The nanobody covered one flank of a response regulatory domain-containing protein from Ignavibacteriota, a surface where a helix runs beside a strand and its neighboring loops.

Target sequence: MEILMNVIICTDSPILLNRLVTILSELSHLHVAGVTNTLDEAEAEIRKNNAQVFITAFHNIHKTVFKKLNGIKKNNSGLVVIVLTNNTAEQYLSQWKKAGADYVFDQAMHFTKLMDILAGFVYKNFLESLRSNYYDEKKPV

Starting nanobody sequence: QVQLVESGGGLVQVGGSLRLSCVVSGSSSSSNAMGWYRQAPGKRREMVADIFSNGIAVYAGSVKGRFTISRDNAKKTSYLQMNNVKPEDTGVYYCRLYKRIHYWGQGTQVTVSS

The predicted pose of the binder on its target:
Amino acid sequence: MEILMNVIICTDSPILLNRLVTILSELSHLHVAGVTNTLDEAEAEIRKNNAQVFITAFHNIHKTVFKKLNGIKKNNSGLVVIVLTNNTAEQYLSQWKKAGADYVFDQAMHFTKLMDILAGFVYKNFLESLRSNYYDEKKPV
Amino acid sequence: QVQLVESGGGLVQVGGSLRLSCVVSGSSSSSNAMGWYRQAPGKRREMVADIFSNGIAVYAGSVKGRFTISRDNAKKTSYLQMNNVKPEDTGVYYCRLYKRIHYWGQGTQVTVSS
């Protein structure tokens, strides 16, 4: 059985959303399961789709974004949180990391680093699937 | 069995319009993304448009502004309205349903003639 990694994308930029969905549609074993324009809707989509990866980017950053992101990460401890940002100043990157981002990328750069990270997650998820099948004979339940 | 059945393909003149439909049977679809892909002879199958369960739609750059994806959850149907068609829109159009595995329709041919 082919196990797909579910990705949720949250952004207020329609242009970025189209680029991300288009590029990610070329990756095998990964699926953009849902998209939202606001963080308020994002957690419901993450839970509904049992998402492993959450990608978020905002053109207009308000002070509540960091708090909302932190809440999402705290409530979904296994979730990998990726932030795409226009501003890579060290203090700004630190704010995202404090909020719970696992990765912070400059969205003005090429998406190569993002694609490399996602490909690595697909590979890791595949390996974990094999290990789960291997250990099923010894699993108590 | 999950089945996706496309309809509405055919011959259309450059600048004309077509509406493709895809009906899902054998599964719920209202909580899942649905999409349209196309394949021209000698080319890879490419994304045309996706529509998510909350109604947000995304489009390939080559069709943005000309094509519109929509869905009717009560009828388990997605639609692709193709306007101002161009010769490069010629190909087989496939419906896609995004669940734990991806389901595809058999395809419907669209041919754009001058």

Nothing was measured in a lab: every structure and outcome here was computed. Residues were numbered sequentially along each chain, not by an antibody scheme. All edits were to the binder, and the starting design served as the first lead.

D50->I replaced a CDR2 aspartate that only grazed target V21. The variant was predicted to lose affinity. It had no reliable pose, so its contacts could not be read. The branched side chain may have fitted poorly, or the aspartate may have supported the binder's own structure.

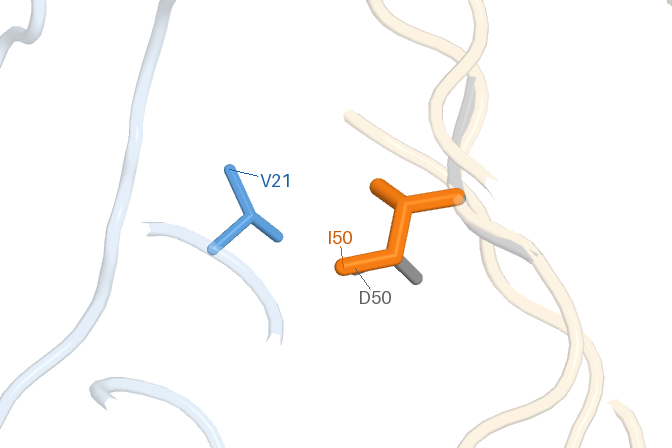
D50->I near target V21, overlaid on the earlier design's pose, with the old side chain gray, the new one orange and target residues blue. These views use one predicted model apiece and draw its polar contacts as dashes; the description keeps to bonds found in a majority of the models.

F52->K changed a CDR2 ring that lay across target V32, A33, G34 and V35. This variant was expected to lose much of its affinity. No convincing complex emerged. That stretch of the target is nonpolar, and lysine probably gave up the ring's broad contact while bringing a charge with no partner.

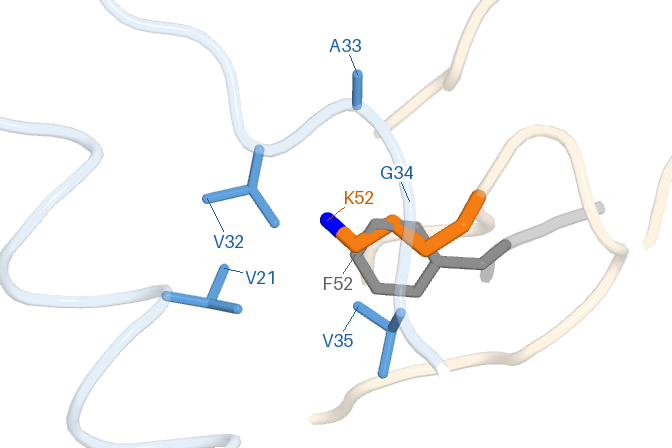
F52->K with target V21, V32, A33, G34 and V35.

S31->V/F52->Y/Y98->L altered the same ring, a CDR1 serine at the fringe of target K48, and a CDR3 tyrosine resting on target H31. The binder was predicted to hold about as tightly as the current lead, and the edits were dropped. Y52 covered the same stretch as phenylalanine, L98 still met target H31, and V31 found no lasting contact. Binder N32 gained a hydrogen bond to target N49. Keeping an aromatic ring at 52 seemed compatible with the site, though opposing effects could have canceled.

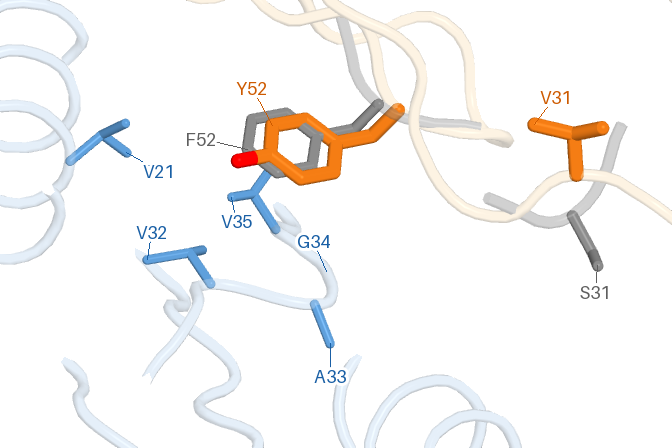
F52->Y and S31->V, with target V21, V32, A33, G34 and V35.

V58->L lengthened a CDR2 side chain seated against L17, N18 and V21 on the target helix. Against the current lead, the computed outcome was a large loss. The variant did not settle into a dependable pose. Leucine is just as nonpolar as valine, so a shortage of room was the likelier cause.

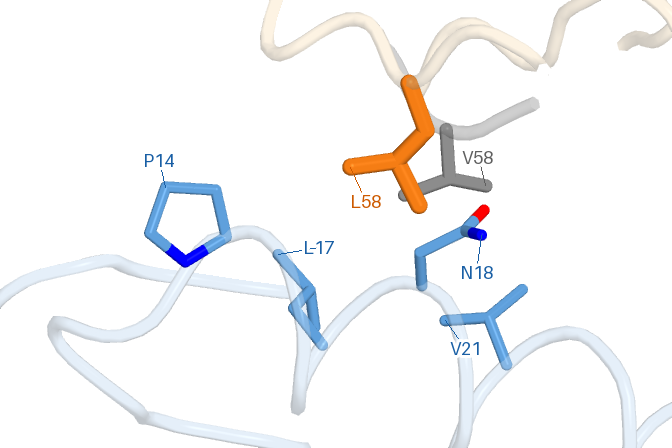
V58->L with target P14, L17, N18 and V21.

H102->R replaced a CDR3 histidine that leaned on target L4 and H31. The variant probably bound better, according to the prediction, and became the current lead. R102 stayed against L4, no longer lay on H31, and formed a salt bridge with target E2. Its length and positive charge plausibly suited this acidic spot near the target's N-terminus.

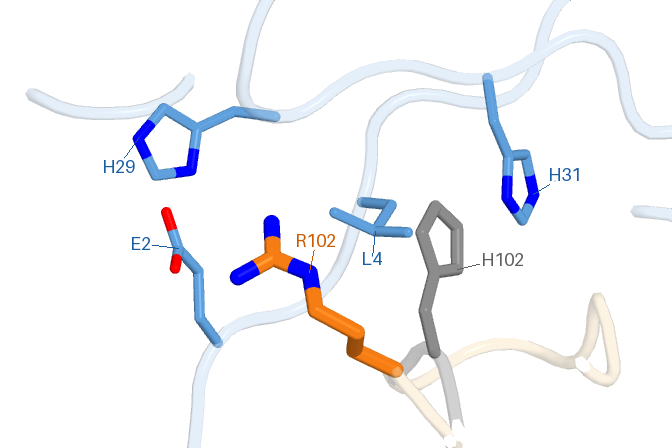
H102->R with target E2, L4, H29 and H31.

I56->N/Y98->R/R100->I changed the CDR2 isoleucine on target V35, the tyrosine on target H31, and a CDR3 arginine whose backbone hydrogen-bonded to that of target L4. In the model, this looked like a much worse binder than the current lead. Its placement was too uncertain to assign contacts. A polar asparagine against V35 was one possible cause, but the edits could not be separated.

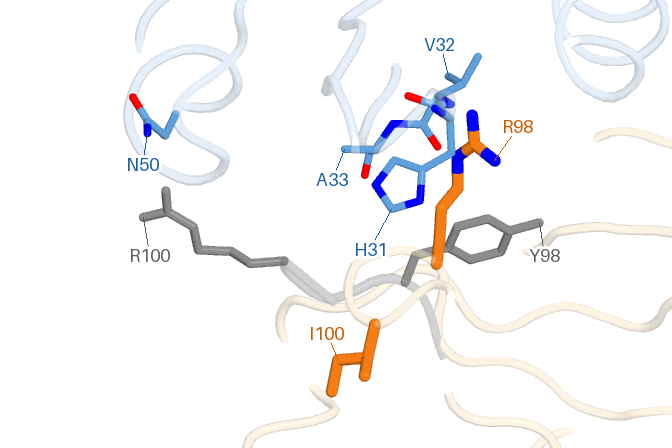
Y98->R and R100->I, overlaid on the earlier design's pose, with target H31, V32, A33 and N50.

V58->A shortened the side chain facing target L17, N18 and V21. The variant was predicted to gain affinity and became the current lead, carrying R102 with it. A58 touched only V21. Together with the leucine result, this suggested a tight space where a smaller residue let CDR2 sit more comfortably against the helix.

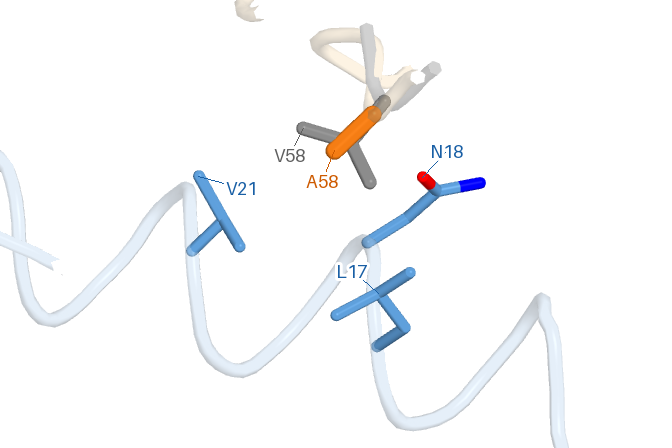
V58->A with target L17, N18 and V21.

I56->K put a charge in place of the isoleucine that rested on target V35. Affinity for the target was expected to fall sharply. No trustworthy pose was found. A flexible, charged lysine was probably a poor substitute for a compact hydrocarbon against valine.

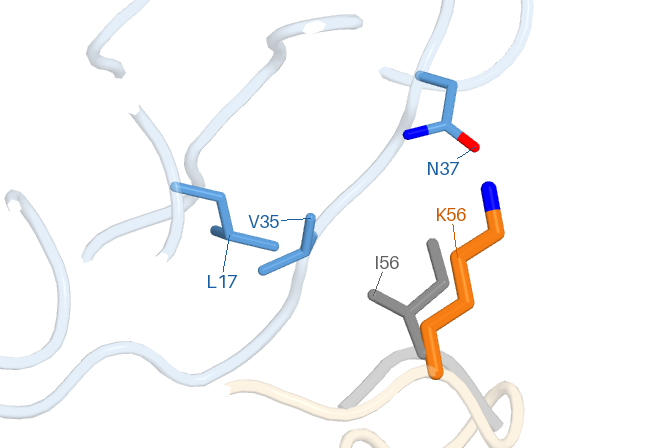
I56->K, overlaid on the earlier design's pose, with target L17, V35 and N37.

I56->K/Y59->V/I101->L again replaced the contact with target V35. It also changed a CDR2 tyrosine whose backbone hydrogen-bonded to target N18, and a CDR3 isoleucine that brushed target E2 and L4. Following these edits, the binder was predicted to bind far less tightly. The pose was again unresolved. Since K56 alone had been enough for a large modelled loss, little could be learned about the other two edits.

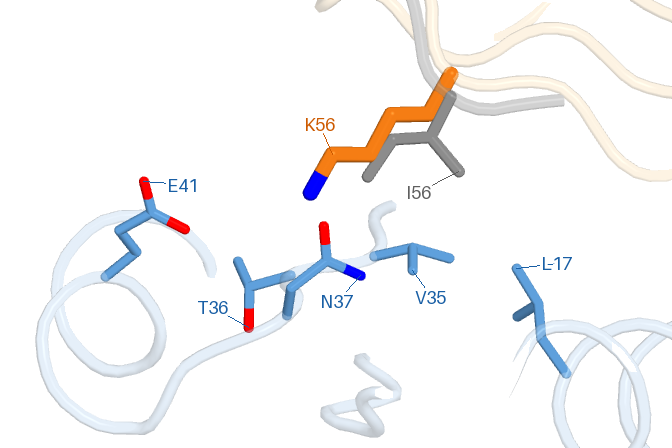
I56->K, overlaid on the earlier design's pose, with target L17, V35, T36, N37 and E41.

I56->Y/A58->V/Y98->T edited the residues lying on target V35, V21 and H31, respectively. The computed outcome relative to the current lead was a heavy loss. Y56 reached target L17 as well as V35 and hydrogen-bonded to N37, V58 met N18 and V21, and T98 remained on H31. Binder M47, in the framework, shifted from target S25 to T22, while R102 gained hydrogen bonds to the backbone of target L27 and L30. These added contacts did not explain the result. Restoring valine at 58 may have contributed, given the earlier preference for alanine.

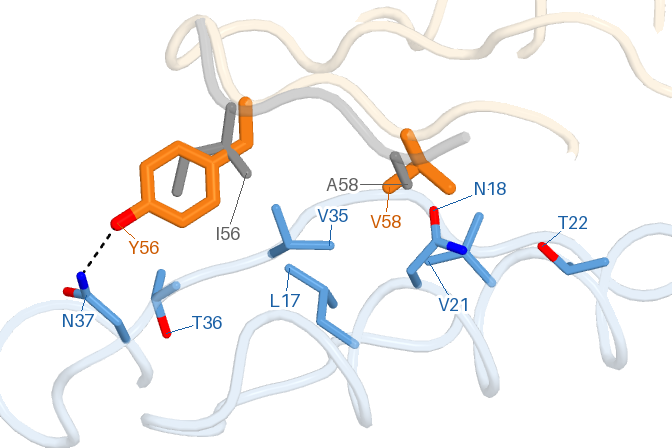
I56->Y and A58->V, with target L17, N18, V21, T22, V35, T36 and N37.

D50->F placed a ring where the aspartate made glancing contact with target V21. By prediction, the variant probably bound much worse. It yielded no clear pose. Both larger nonpolar replacements had now fared poorly, which could reflect crowding or a need for the aspartate's polar group.

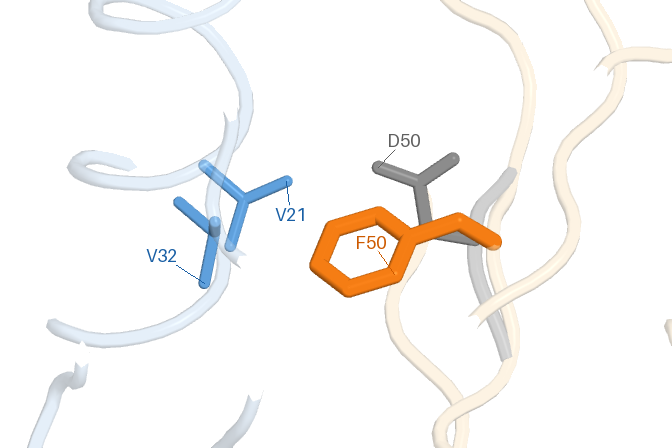
D50->F, overlaid on the earlier design's pose, with target V21 and V32.

I56->Y, this time alone, replaced the isoleucine on target V35. The modelled variant looked like a worse binder than the current lead. Y56 lay against target L17 and V35, without the hydrogen bond to N37. The site seemed to prefer isoleucine's compact shape to a bulky ring. The drop was smaller than with A58->V and Y98->T included, so one or both of those had probably added to the earlier loss.

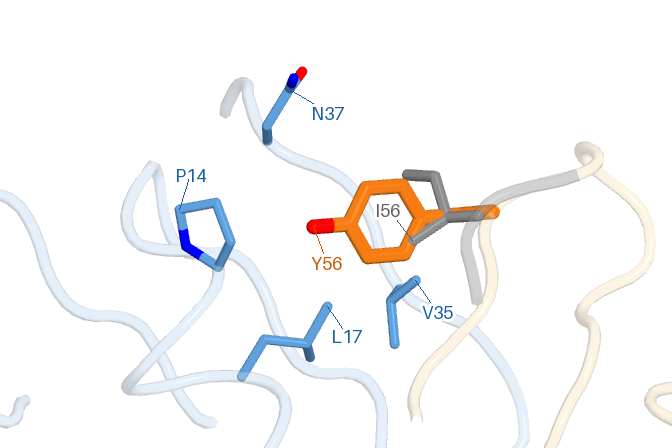
I56->Y with target P14, L17, V35 and N37.

S31->N changed the CDR1 serine that skimmed target K48. The variant was predicted to keep roughly the same affinity, and the current lead stayed. N31 made only faint contact with target K48 and N49, consistent with a tolerant position at the rim of the interface.

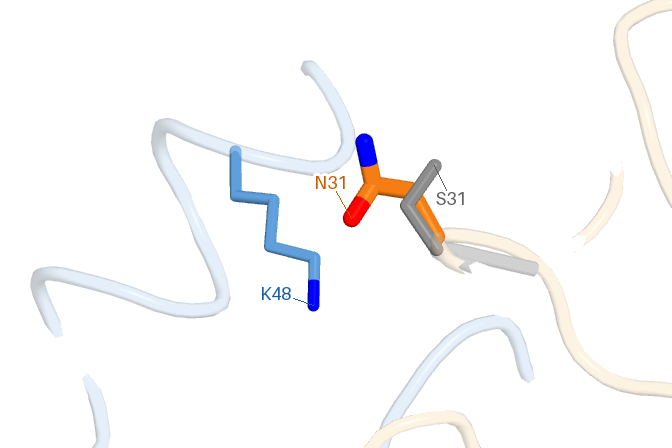
S31->N with target K48.

S31->N/A33->T/Y98->T combined that edit with changes to a CDR1 alanine that lightly touched target V32 and A33, and to the tyrosine on target H31. This variant was expected to gain affinity, and it became the current lead with all three edits. N31 now rested on target K48. T33 lay against target H31 and hydrogen-bonded to it, while T98 kept its contact with the same histidine. Binder F52 traded target A33 for V21, and R102 gained a hydrogen bond to the backbone of target L30. Because S31->N alone had changed little, the gain probably involved one or both threonines. A hydroxyl suits a histidine neighbor, but neither threonine was tested alone.

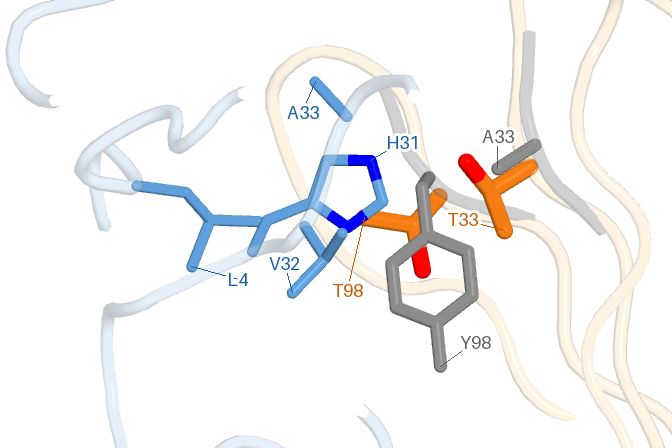
A33->T and Y98->T, with target L4, H31, V32 and A33.

S53->T/A58->T/R100->G changed a CDR2 serine hydrogen-bonded to target K48, the alanine on target V21, and an arginine that by then only brushed target L4. With these edits, the binder was predicted to bind much less tightly. T53 kept the bond to K48, T58 contacted target L17, N18 and V21, and G100 made a backbone hydrogen bond with L4. Binder F52 regained target A33. Threonine is shaped like valine and may have crowded the helix again, although glycine could also have loosened CDR3.

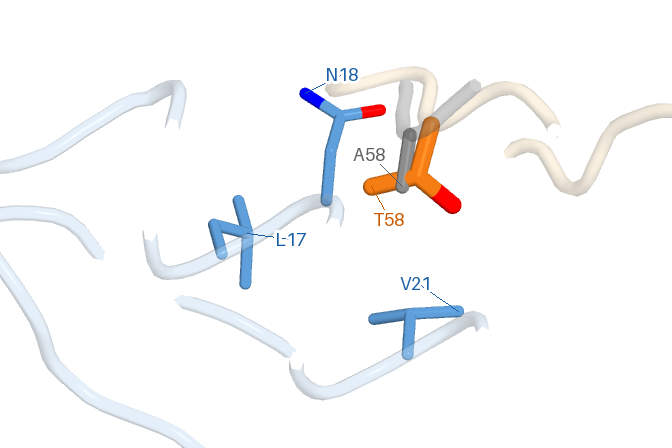
A58->T with target L17, N18 and V21.

The best design overall carried S31->N/A33->T/V58->A/Y98->T/H102->R. It had a confidently modelled interface and was predicted to bind far better than the starting nanobody.

Final sequence: QVQLVESGGGLVQVGGSLRLSCVVSGSSSSNNTMGWYRQAPGKRREMVADIFSNGIAAYAGSVKGRFTISRDNAKKTSYLQMNNVKPEDTGVYYCRLTKRIRYWGQGTQVTVSS

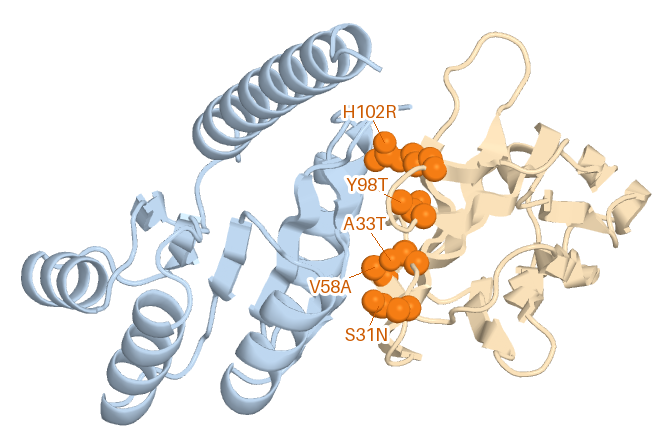
The whole final complex, with the target pale blue, the binder pale orange and side chains that differ from the start as orange spheres.

The predictions favored a snug, largely nonpolar CDR2 surface over target V21, V32 and V35. That meant an aromatic ring at binder position 52, isoleucine at 56, a small alanine at 58 and the original aspartate at 50. Framework M47 lay on the target helix, and hydrogen bonds ran from binder S53 to target K48, from N54 to the backbone of target V35, and from the Y59 backbone to target N18, though none of these was tested in isolation.

At the edges, the predictions favored arginine at binder position 102, beside target L4 and the L30 backbone; its salt bridge with E2 did not persist in the final model. Threonines at binder 33 and 98 were favored around target H31 as part of a combined change, while binder position 31 appeared permissive. They argued against lysine at 52 or 56, tyrosine at 56, larger nonpolar residues at 50 and added bulk at 58, even where a bigger side chain touched more of the target.